Student: How does an antibody grip a surface that mixes acidic and basic side chains with aromatic rings and exposed loop backbone? That is the problem on our target, bacterial [ribosomal protein bS18]-alanine N-acetyltransferase.

The target sequence is: MRKEDIPRASHIERLSFPNPWSSNIFSVELEKEDFAFYYVMEYQHSLVAYGGYWKIRNEAHLITFAVHPSFRRKGLGSQLLQYLLKEIEKQNLDKVTLEVRSSNSTAQKFYQESGFKRIAIRPQYYIDTNEDAIVYWKILHPPLD

The starting antibody Fv is: VH: QVQLQESGPGLVKPSETLSLTCTVSGFSVEYQDLHWVRQAPGKGLEWLGVINKFGKTKYNTPFTSRLTISVDTSKNQFSLKLSSVTAADTAVYYCARSDRGVIQHWGQGTLVTVSS VL: EIVLTQSPDFQSVTPKEKVTITCRASQSIDDFLHWYQQKPDQSPKLLIKHASKLESGIPSRFSGSGSGTDFTLTINSLEAEDAATYYCQQNYSYPFTFGQGTKLEIK

In silico complex, binder last:
């Protein structure tokens, strides 16, 4: 994701989250190049999805992942996730982790079908609904010792 | 039920370090956006800083050299340290939780007086 | 740094009347403006987020409007319990900032 992508990504953010980041906060997030990696997906010259992760030790933490509502259920989410997983694998990380709302069965199914496994629950993680987060892991290739 | 509670000394001497703890219940301090905000007597609210879900901090400009916000997951607490205090640091201090900078849960506040 | 200027600083009003409080930002902040109520000796309480979205559990007599630089908090049919200081807050950019506050008193 580059600085010029921020206005369009912010538009998707507003459509996807109850408390979106501003474009200025997105700019601050991009300044974390050493451990923060953000990517965009274009479809017919329109930015339709974005995703990003933070590299913490040997793990990738999926910080954000959103597809424009008008472009959902077209396989674009799966394509972006596979791209992120390939980029993460190039960095020789051990696992990918993420959180999703306990009520979001669609996203949970999506991650389960992508090889993520349910590991834990974080009580009252989502402030707007006091809803629990379900923690998912995907183990990449174990390191050879 | 979500609750945040500030604790610490009510009196701190000039030039010393102000140290406060926020004890939370109903959620884990781990993986949260946690803030400190203060209010000088008879004055408005002043944002001090935030620690995000991965332990990275942002501090208000006047405090970048004096302020430390940290998390203790074993005690389900987060803390504030403000070094080299003066009488200008006398205030009610609030801990808080936000979602992407929308501050929704506040502690009760604790008054800290800086005086000889 | 984004400065938020509230108006008026203080207002004495009669119950059941309509009250309007304004907040002006020193630059455009889109709708990244939030309103808080603080009663004496209490912590702030979120009323409205993103300029116009009423927080769960807040009475419908509270409403918000505005975008860019000019924002308004409105209380329709003021109740005695609404006596408080009201603050606007922005999260458009760091550092986050608050307005200086508007104190409402009930006659």
């Amino acid at each position: 994701m580059r600085k010029e992508d921020i206005p369009r990504a912010s538009h998707i953010e507003r459509l996807s989250f109850p408390n979106p980041w501003s474009s200025n906060i997105f700019s601050v997030e991009l300044e974390k190049e050493d451990f923060a990696f953000y990517y965009v997906m274009e479809y017919q010259h329109s930015l339709v999805a974005y995703g990003g992760y933070w590299k913490i030790r040997n793990e990738a933490h999926l910080i954000t992942f959103a597809v424009h509502p008008s472009f959902r259920r077209k396989g674009l989410g799966s394509q972006l996730l596979q791209y992120l997983l390939k980029e993460i694998e190039k960095q020789n990380l051990d696992k990918v982790t993420l959180e999703v709302r306990s009520s979001n069965s669609t996203a949970q199914k999506f991650y389960q079908e992508s090889g993520f496994k349910r590991i834990a629950i974080r009580p009252q993680y989502y402030i707007d609904t006091n809803e629990d987060a379900i923690v998912y892991w995907k183990i990449l290739h174990p390191p050879l010792d | 039920q979500v609750q945040l509670q500030e604790s610490g000394p009510g009196l701190v001497k000039p030039s010393e370090t102000l140290s406060l703890t926020c004890t939370v219940s109903g959620f884990s301090v781990e993986y949260q956006d946690l803030h400190w905000v203060r209010q000088a007597p008879g004055k408005g609210l002043e944002w001090l800083g935030v620690i995000n879900k991965f332990g990275k901090t942002k501090y208000n400009t006047p405090f970048t050299s004096r302020l430390t916000i940290s998390v203790d997951t074993s005690k389900n607490q987060f803390s504030l340290k403000l070094s080299s205090v003066t009488a200008a640091d006398t205030a009610v201090y609030y801990c808080a939780r936000s979602d992407r900078g929308v501050i929704q849960h506040w502690g009760q506040g604790t008054l800290v007086t800086v005086s000889s | 740094e984004i400065v938020l200027t509230q108006s008026p600083d203080f207002q004495s009003v009669t119950p059941k009347e309509k009250v309007t409080i304004t907040c002006r930002a020193s630059q455009s902040i889109d709708d990244f403006l939030h309103w808080y109520q603080q009663k004496p000796d209490q912590s702030p309480k979120l009323l409205i987020k993103h300029a116009s979205k009423l927080e769960s559990g807040i009475p419908s007599r509270f409403s918000g409007s505005g975008s860019g630089t000019d924002f308004t908090l409105t209380i329709n049919s003021l109740e005695a319990e609404d006596a408080a200081t009201y603050y606007c807050q922005q999260n458009y950019s760091y550092p986050f900032t608050f307005g200086q506050g508007t104190k409402l008193e009930i006659k």

Tutor: It needs to match charges locally while covering the greasy patches. All structures and binding effects here are computed, not measured. Numbering runs sequentially along each chain, and each round makes swaps in the best design so far, the template.

Student: Heavy-chain R100 forms a salt bridge with target E13 and lies against F17, N19, P20 and W21, while heavy-chain V102 touches N19. Does R100L+V102S improve recognition?

Tutor: No, predicted recognition worsens greatly. The variant has no reliable placement, so I can only infer that the arginine's charge or the valine's packing is missed.

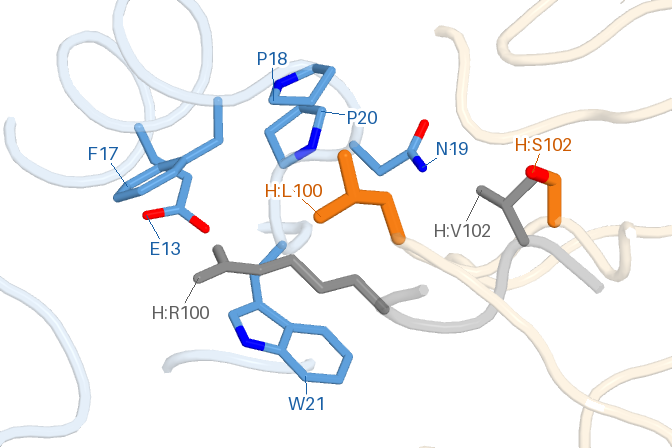
Heavy-chain R100L+V102S, overlaid on the earlier pose near target E13, N19 and W21, with old side chains gray, new ones orange and target residues blue. These views use one predicted model apiece and draw its polar contacts as dashes; only those that persist from model to model count as bonds in the text.

Student: Heavy-chain H105 touches target I127, light-chain D31 pairs with target R14, and light-chain Y92 meets target S22 and N24. What does heavy-chain R100T+H105F with light-chain D31I+Y92D do to affinity?

Tutor: It lowers predicted affinity, and the pose is uncertain. Two salt-bridging residues go at once, a plausible cost, but no swap can be singled out.

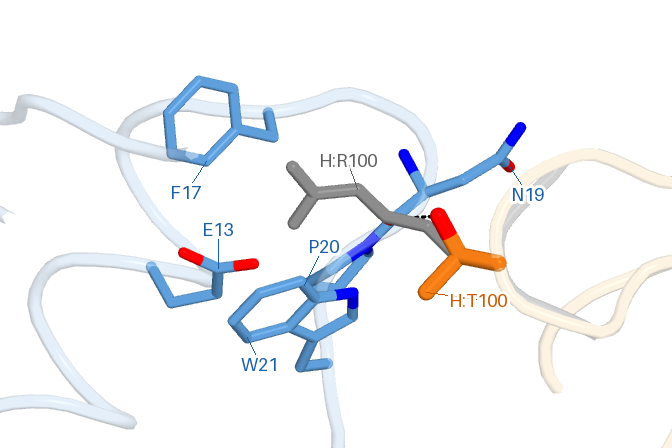
Heavy-chain R100T near target E13, F17 and W21.

Student: Light-chain F32 rests on target R14, P20, W21 and S22, and light-chain Y94 on target I25. Does F32Y+Y94S weaken or strengthen binding?

Tutor: Neither; modelled binding is about steady, so the template stays. The new tyrosine hydrogen-bonds to R14 and the loop backbone, while the serine lets go of I25. Gain and loss may cancel.

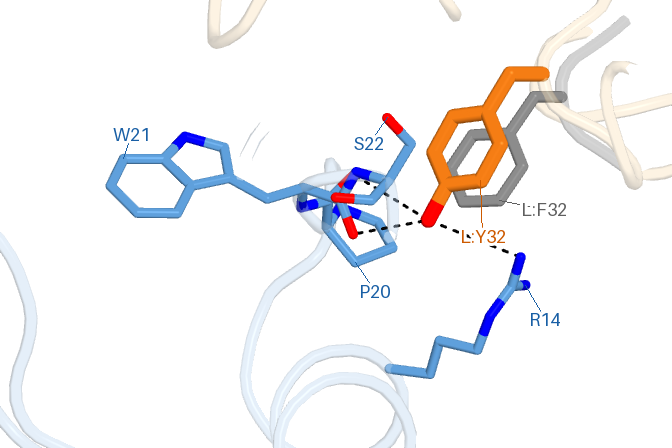
Light-chain F32Y with target R14, P20, W21 and S22.

Student: Heavy-chain K53 makes a salt bridge to target E99 and a hydrogen bond to Y125. Does K53L strengthen binding?

Tutor: No, predicted binding gets weaker. Leucine finds no lasting partner here, so it apparently gives up both polar links for nothing.

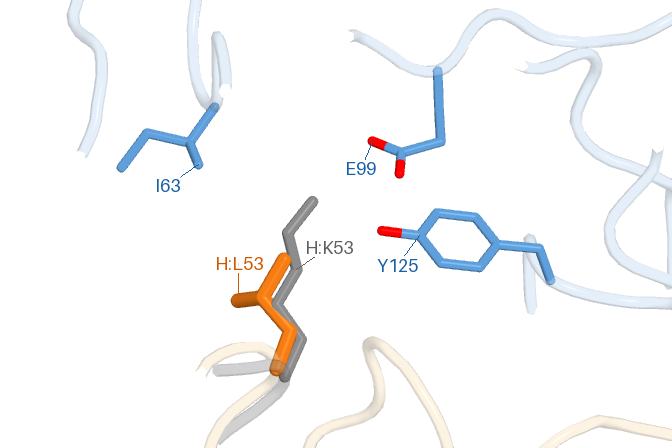
Heavy-chain K53L with target I63, E99 and Y125.

Student: Heavy-chain K56 touches target F35 and W54; heavy-chain D99 hydrogen-bonds to target N19 and touches I127. Could K56W+D99Y give a tighter hold?

Tutor: Yes, a tighter hold is predicted, and this becomes the template. The tryptophan meets target K32 and W54. The tyrosine bonds to N19 through its backbone and spreads over target Y126, I127 and D128. Broader aromatic coverage probably helps, though the two swaps' shares are unknown.

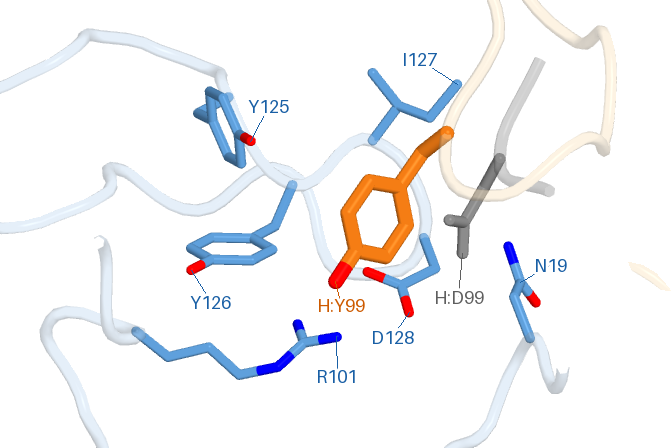
Heavy-chain D99Y with target N19, Y126, I127 and D128.

Student: Heavy-chain Y31 lies against target R122 and Y125, and heavy-chain H105 against I127. How would Y31I+H105W change engagement?

Tutor: It weakens modelled engagement. Tryptophan keeps the I127 contact, but isoleucine holds neither of the tyrosine's partners, which suggests that the lost ring matters.

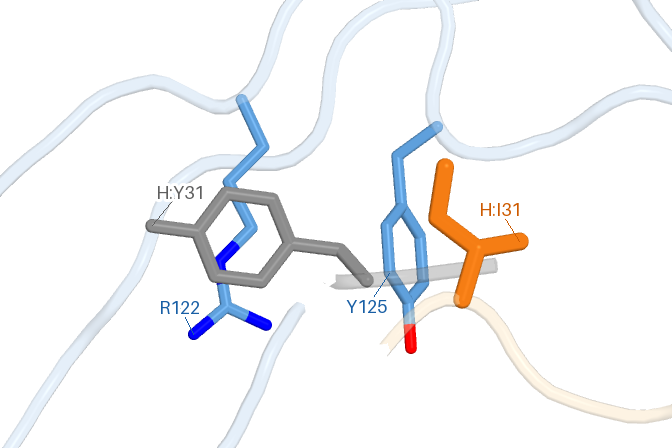
Heavy-chain Y31I with target R122 and Y125.

Student: Heavy-chain Q32 grazes target Q124 and Y125, heavy-chain N52 and Q104 touch target W54 and I127 respectively, and light-chain D31 pairs with R14. Does heavy-chain Q32F+N52Y+Q104F with light-chain D31W improve recognition?

Tutor: No, computed recognition worsens sharply. Every new ring touches the target, but the salt bridges from light-chain D31 and heavy-chain K53 disappear. Added bulk may be displacing useful charge pairs.

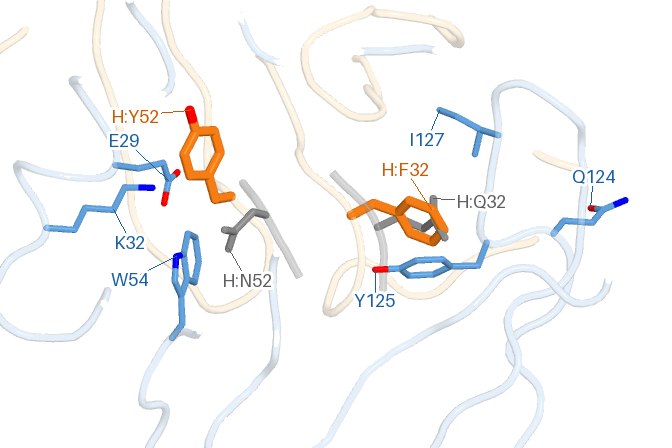
Heavy-chain Q32F+N52Y with target W54, Y125 and I127.

Student: In this template heavy-chain K53 still bonds to target E99 and Y125, but sits near the target's positive R122. What does K53L do to affinity here?

Tutor: It lowers predicted affinity greatly. Leucine reaches target W54, while neighbouring heavy-chain F54 leaves target H61 and I63. Any relief from repulsion seems too small to repay the losses.

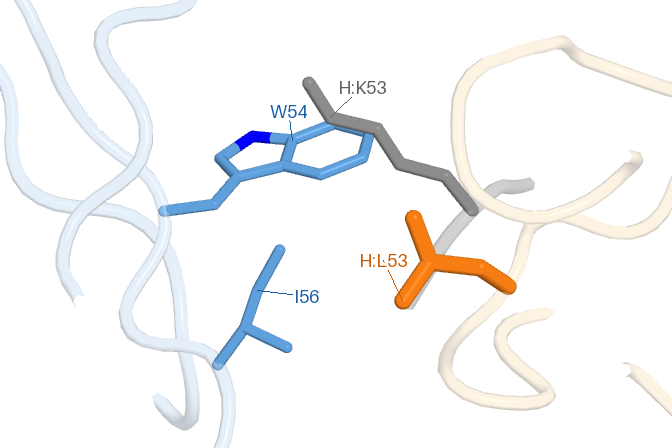
Heavy-chain K53L near target W54 and I56, with the old binder overlaid on the new pose.

Student: Heavy-chain F54 nestles among target W54, I56, H61 and I63. Does F54G weaken or strengthen binding?

Tutor: It weakens predicted binding. Glycine only skims that patch, and heavy-chain K53 loses its hydrogen bond to Y125. Removing the ring probably leaves greasy surface uncovered.

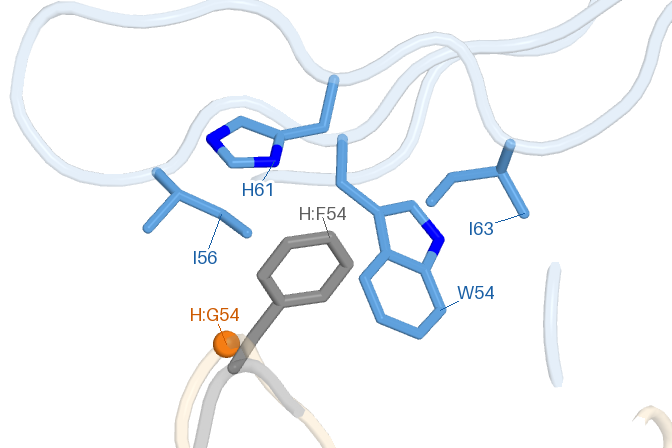
Heavy-chain F54G with target W54, I56, H61 and I63.

Student: Heavy-chain N52 touches target W54, heavy-chain K53 and F54 have the partners just described, and light-chain S52 has no stable one. Does heavy-chain N52Y+K53L+F54G with light-chain S52N strengthen binding?

Tutor: Yes, predicted binding strengthens, and all four swaps enter the template. The tyrosine lies on target W54, and the leucine now covers W54, I56 and H61, much of the phenylalanine's former site. Heavy-chain E30 also gains a salt bridge to target R57. K53L and F54G each hurt alone, so glycine may make room for leucine, although the other two swaps could contribute.

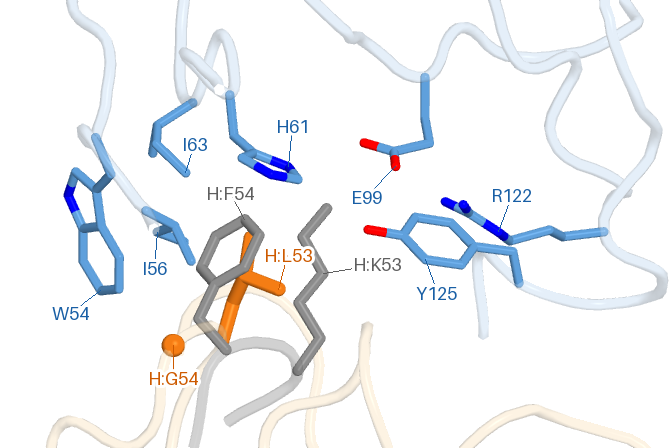
Heavy-chain K53L+F54G with target W54, I56, H61 and E99.

Student: Heavy-chain R97 leans on target I127, which heavy-chain S98 only brushes. Could R97N+S98L give a tighter hold?

Tutor: No, the modelled hold is much looser. Neither replacement keeps a steady contact, and heavy-chain Y99 loses its backbone bond to target N19. The original pair may help shape the CDR-H3 loop.

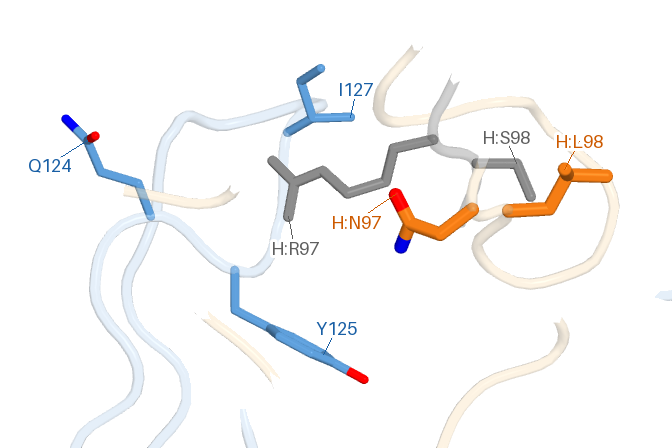
Heavy-chain R97N+S98L with target Q124, Y125 and I127.

Student: Heavy-chain E30 pairs with target R57, heavy-chain W56 covers target V28, K32 and F35, heavy-chain R97 touches I127, and light-chain Y92 meets S22 and N24. How would heavy-chain E30Y+W56D+R97I with light-chain Y92T change engagement?

Tutor: It greatly weakens predicted engagement, leaving no trustworthy pose to read. Giving up a charge pair and two contacting rings together is probably too much.

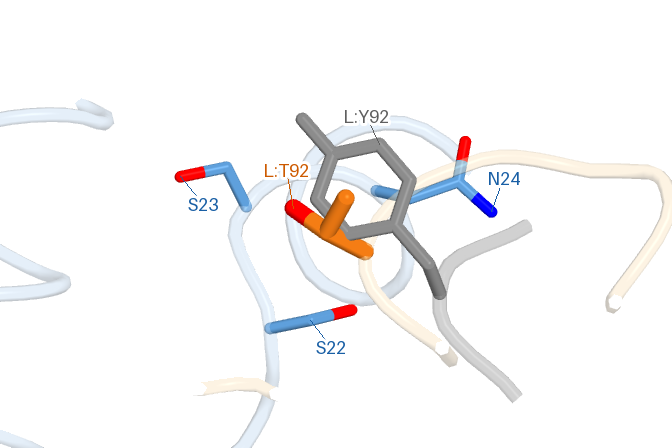
Light-chain Y92T with target S22, S23 and N24.

Student: Heavy-chain L34 has no regular contact with the target. Does L34F improve recognition?

Tutor: No, computed recognition worsens. Phenylalanine also stays off the target, and heavy-chain R97 even gains a bond to the backbone of target Y125. The contacts don't explain this result.

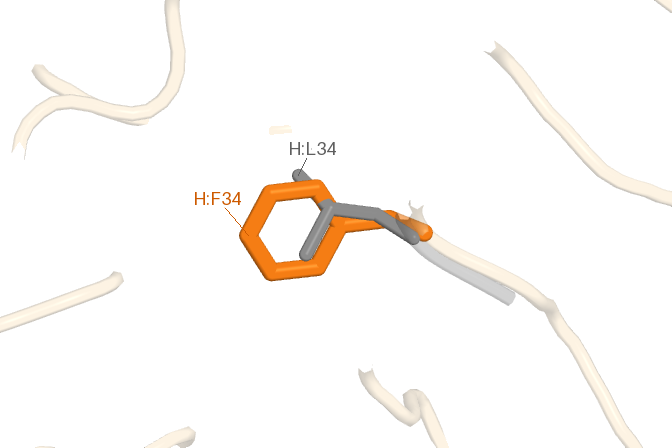
Heavy-chain L34F, with no target residue close enough to show.

Student: Heavy-chain R100 pairs with target E13, touches F17, N19 and W21, and bonds to the N19 backbone. What does R100K do to affinity?

Tutor: It lowers expected affinity. Lysine keeps the salt bridge but loses F17 and the backbone bond. Charge alone seems insufficient; arginine's flat guanidinium group offers more surface and more hydrogen-bond donors.

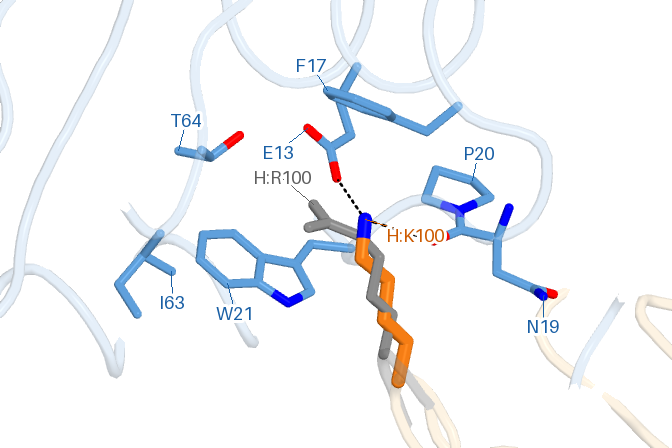
Heavy-chain R100K with target E13, F17, N19 and W21.

Student: Heavy-chain G26 grazes target P123, and heavy-chain Y31 rests on target R122. Does G26A+Y31R weaken or strengthen binding?

Tutor: It weakens modelled binding. Alanine still only grazes P123. The arginine bonds to target H61 and E99 but brings positive charge beside R122. Repulsion or the missing ring may outweigh those gains, though losing glycine's flexibility could also matter.

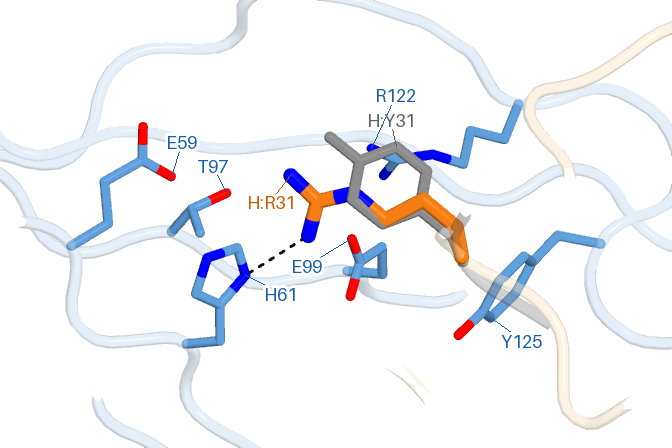
Heavy-chain Y31R with target H61, E99 and R122.

Student: Light-chain N91 scarcely reaches target S22 and I25, while heavy-chain R100 holds E13 and the N19 loop. Does heavy-chain R100V with light-chain N91I strengthen binding?

Tutor: No, predicted binding gets far weaker. Valine touches only N19, neighbouring binder residues lose links to it, and isoleucine adds no firm contact. The likeliest cause is the loss of arginine's reach and charge.

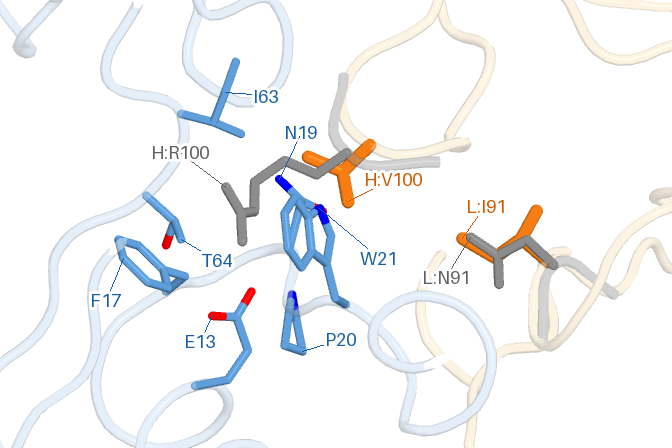
Heavy-chain R100V and light-chain N91I with target E13, N19 and W21.

Student: Light-chain E55 makes no sustained contact with the target. Could E55Q give a tighter hold?

Tutor: Yes, the predicted hold is tighter, and the swap joins the template. Glutamine makes no sustained contact either, so direct interactions don't account for it. Removing a negative charge might help at longer range, but that is conjecture.

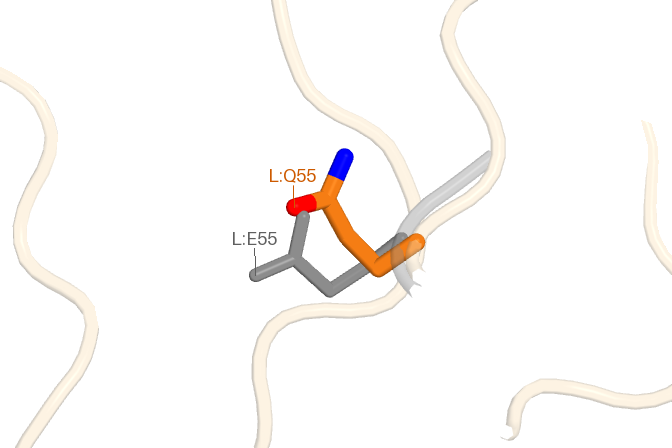
Light-chain E55Q, with no target residue near enough to draw.

Student: Which design comes out best overall?

Tutor: That last template, which is predicted to bind far better than the start. It carries heavy-chain N52Y+K53L+F54G+K56W+D99Y and light-chain S52N+E55Q, and its interface is modelled with confidence.

Its sequence is: VH: QVQLQESGPGLVKPSETLSLTCTVSGFSVEYQDLHWVRQAPGKGLEWLGVIYLGGWTKYNTPFTSRLTISVDTSKNQFSLKLSSVTAADTAVYYCARSYRGVIQHWGQGTLVTVSS VL: EIVLTQSPDFQSVTPKEKVTITCRASQSIDDFLHWYQQKPDQSPKLLIKHANKLQSGIPSRFSGSGSGTDFTLTINSLEAEDAATYYCQQNYSYPFTFGQGTKLEIK

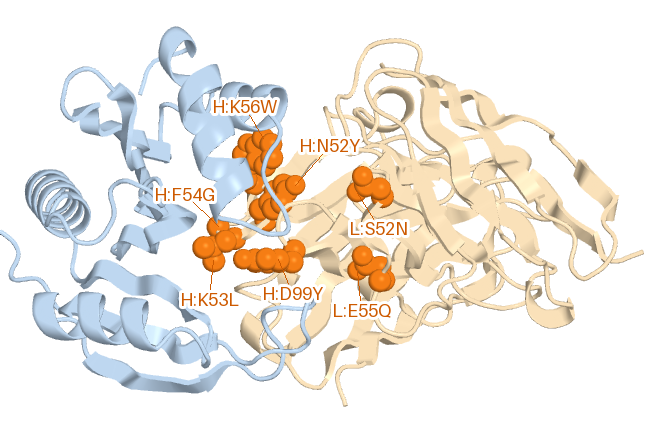
The whole final complex, with the target pale blue, the binder pale orange and side chains that differ from the start as orange spheres.

Student: So what does this target want from a binder?

Tutor: The predictions favor arginine at heavy-chain 100, reaching target E13 while lying against F17, N19 and W21. Beside it they favor heavy-chain Y99, spanning target N19 and the I127 loop, with heavy-chain R97 also on I127. Aromatic rings suit heavy-chain 31, against target R122, and heavy-chain 56, over target V28, K32 and F35.

The target's W54, I56 and H61 patch calls for hydrophobic cover, supplied in the best design by heavy-chain Y52 and L53 next to G54. Acidic side chains at heavy-chain 30 and light-chain 30 and 31 meet target R57 and R14, while light-chain rings at 32, 92 and 94 line the stretch from target P20 to V28. Away from the contacts, glutamine is favored over glutamate at light-chain 55, and leucine over phenylalanine at heavy-chain 34.

The predictions argue against replacing heavy-chain R100, even with lysine, and against adding several bulky rings at the expense of salt bridges. They also counsel caution with positive charge beside target R122, and favor making heavy-chain K53L and F54G together with their companion swaps, since either one alone does worse.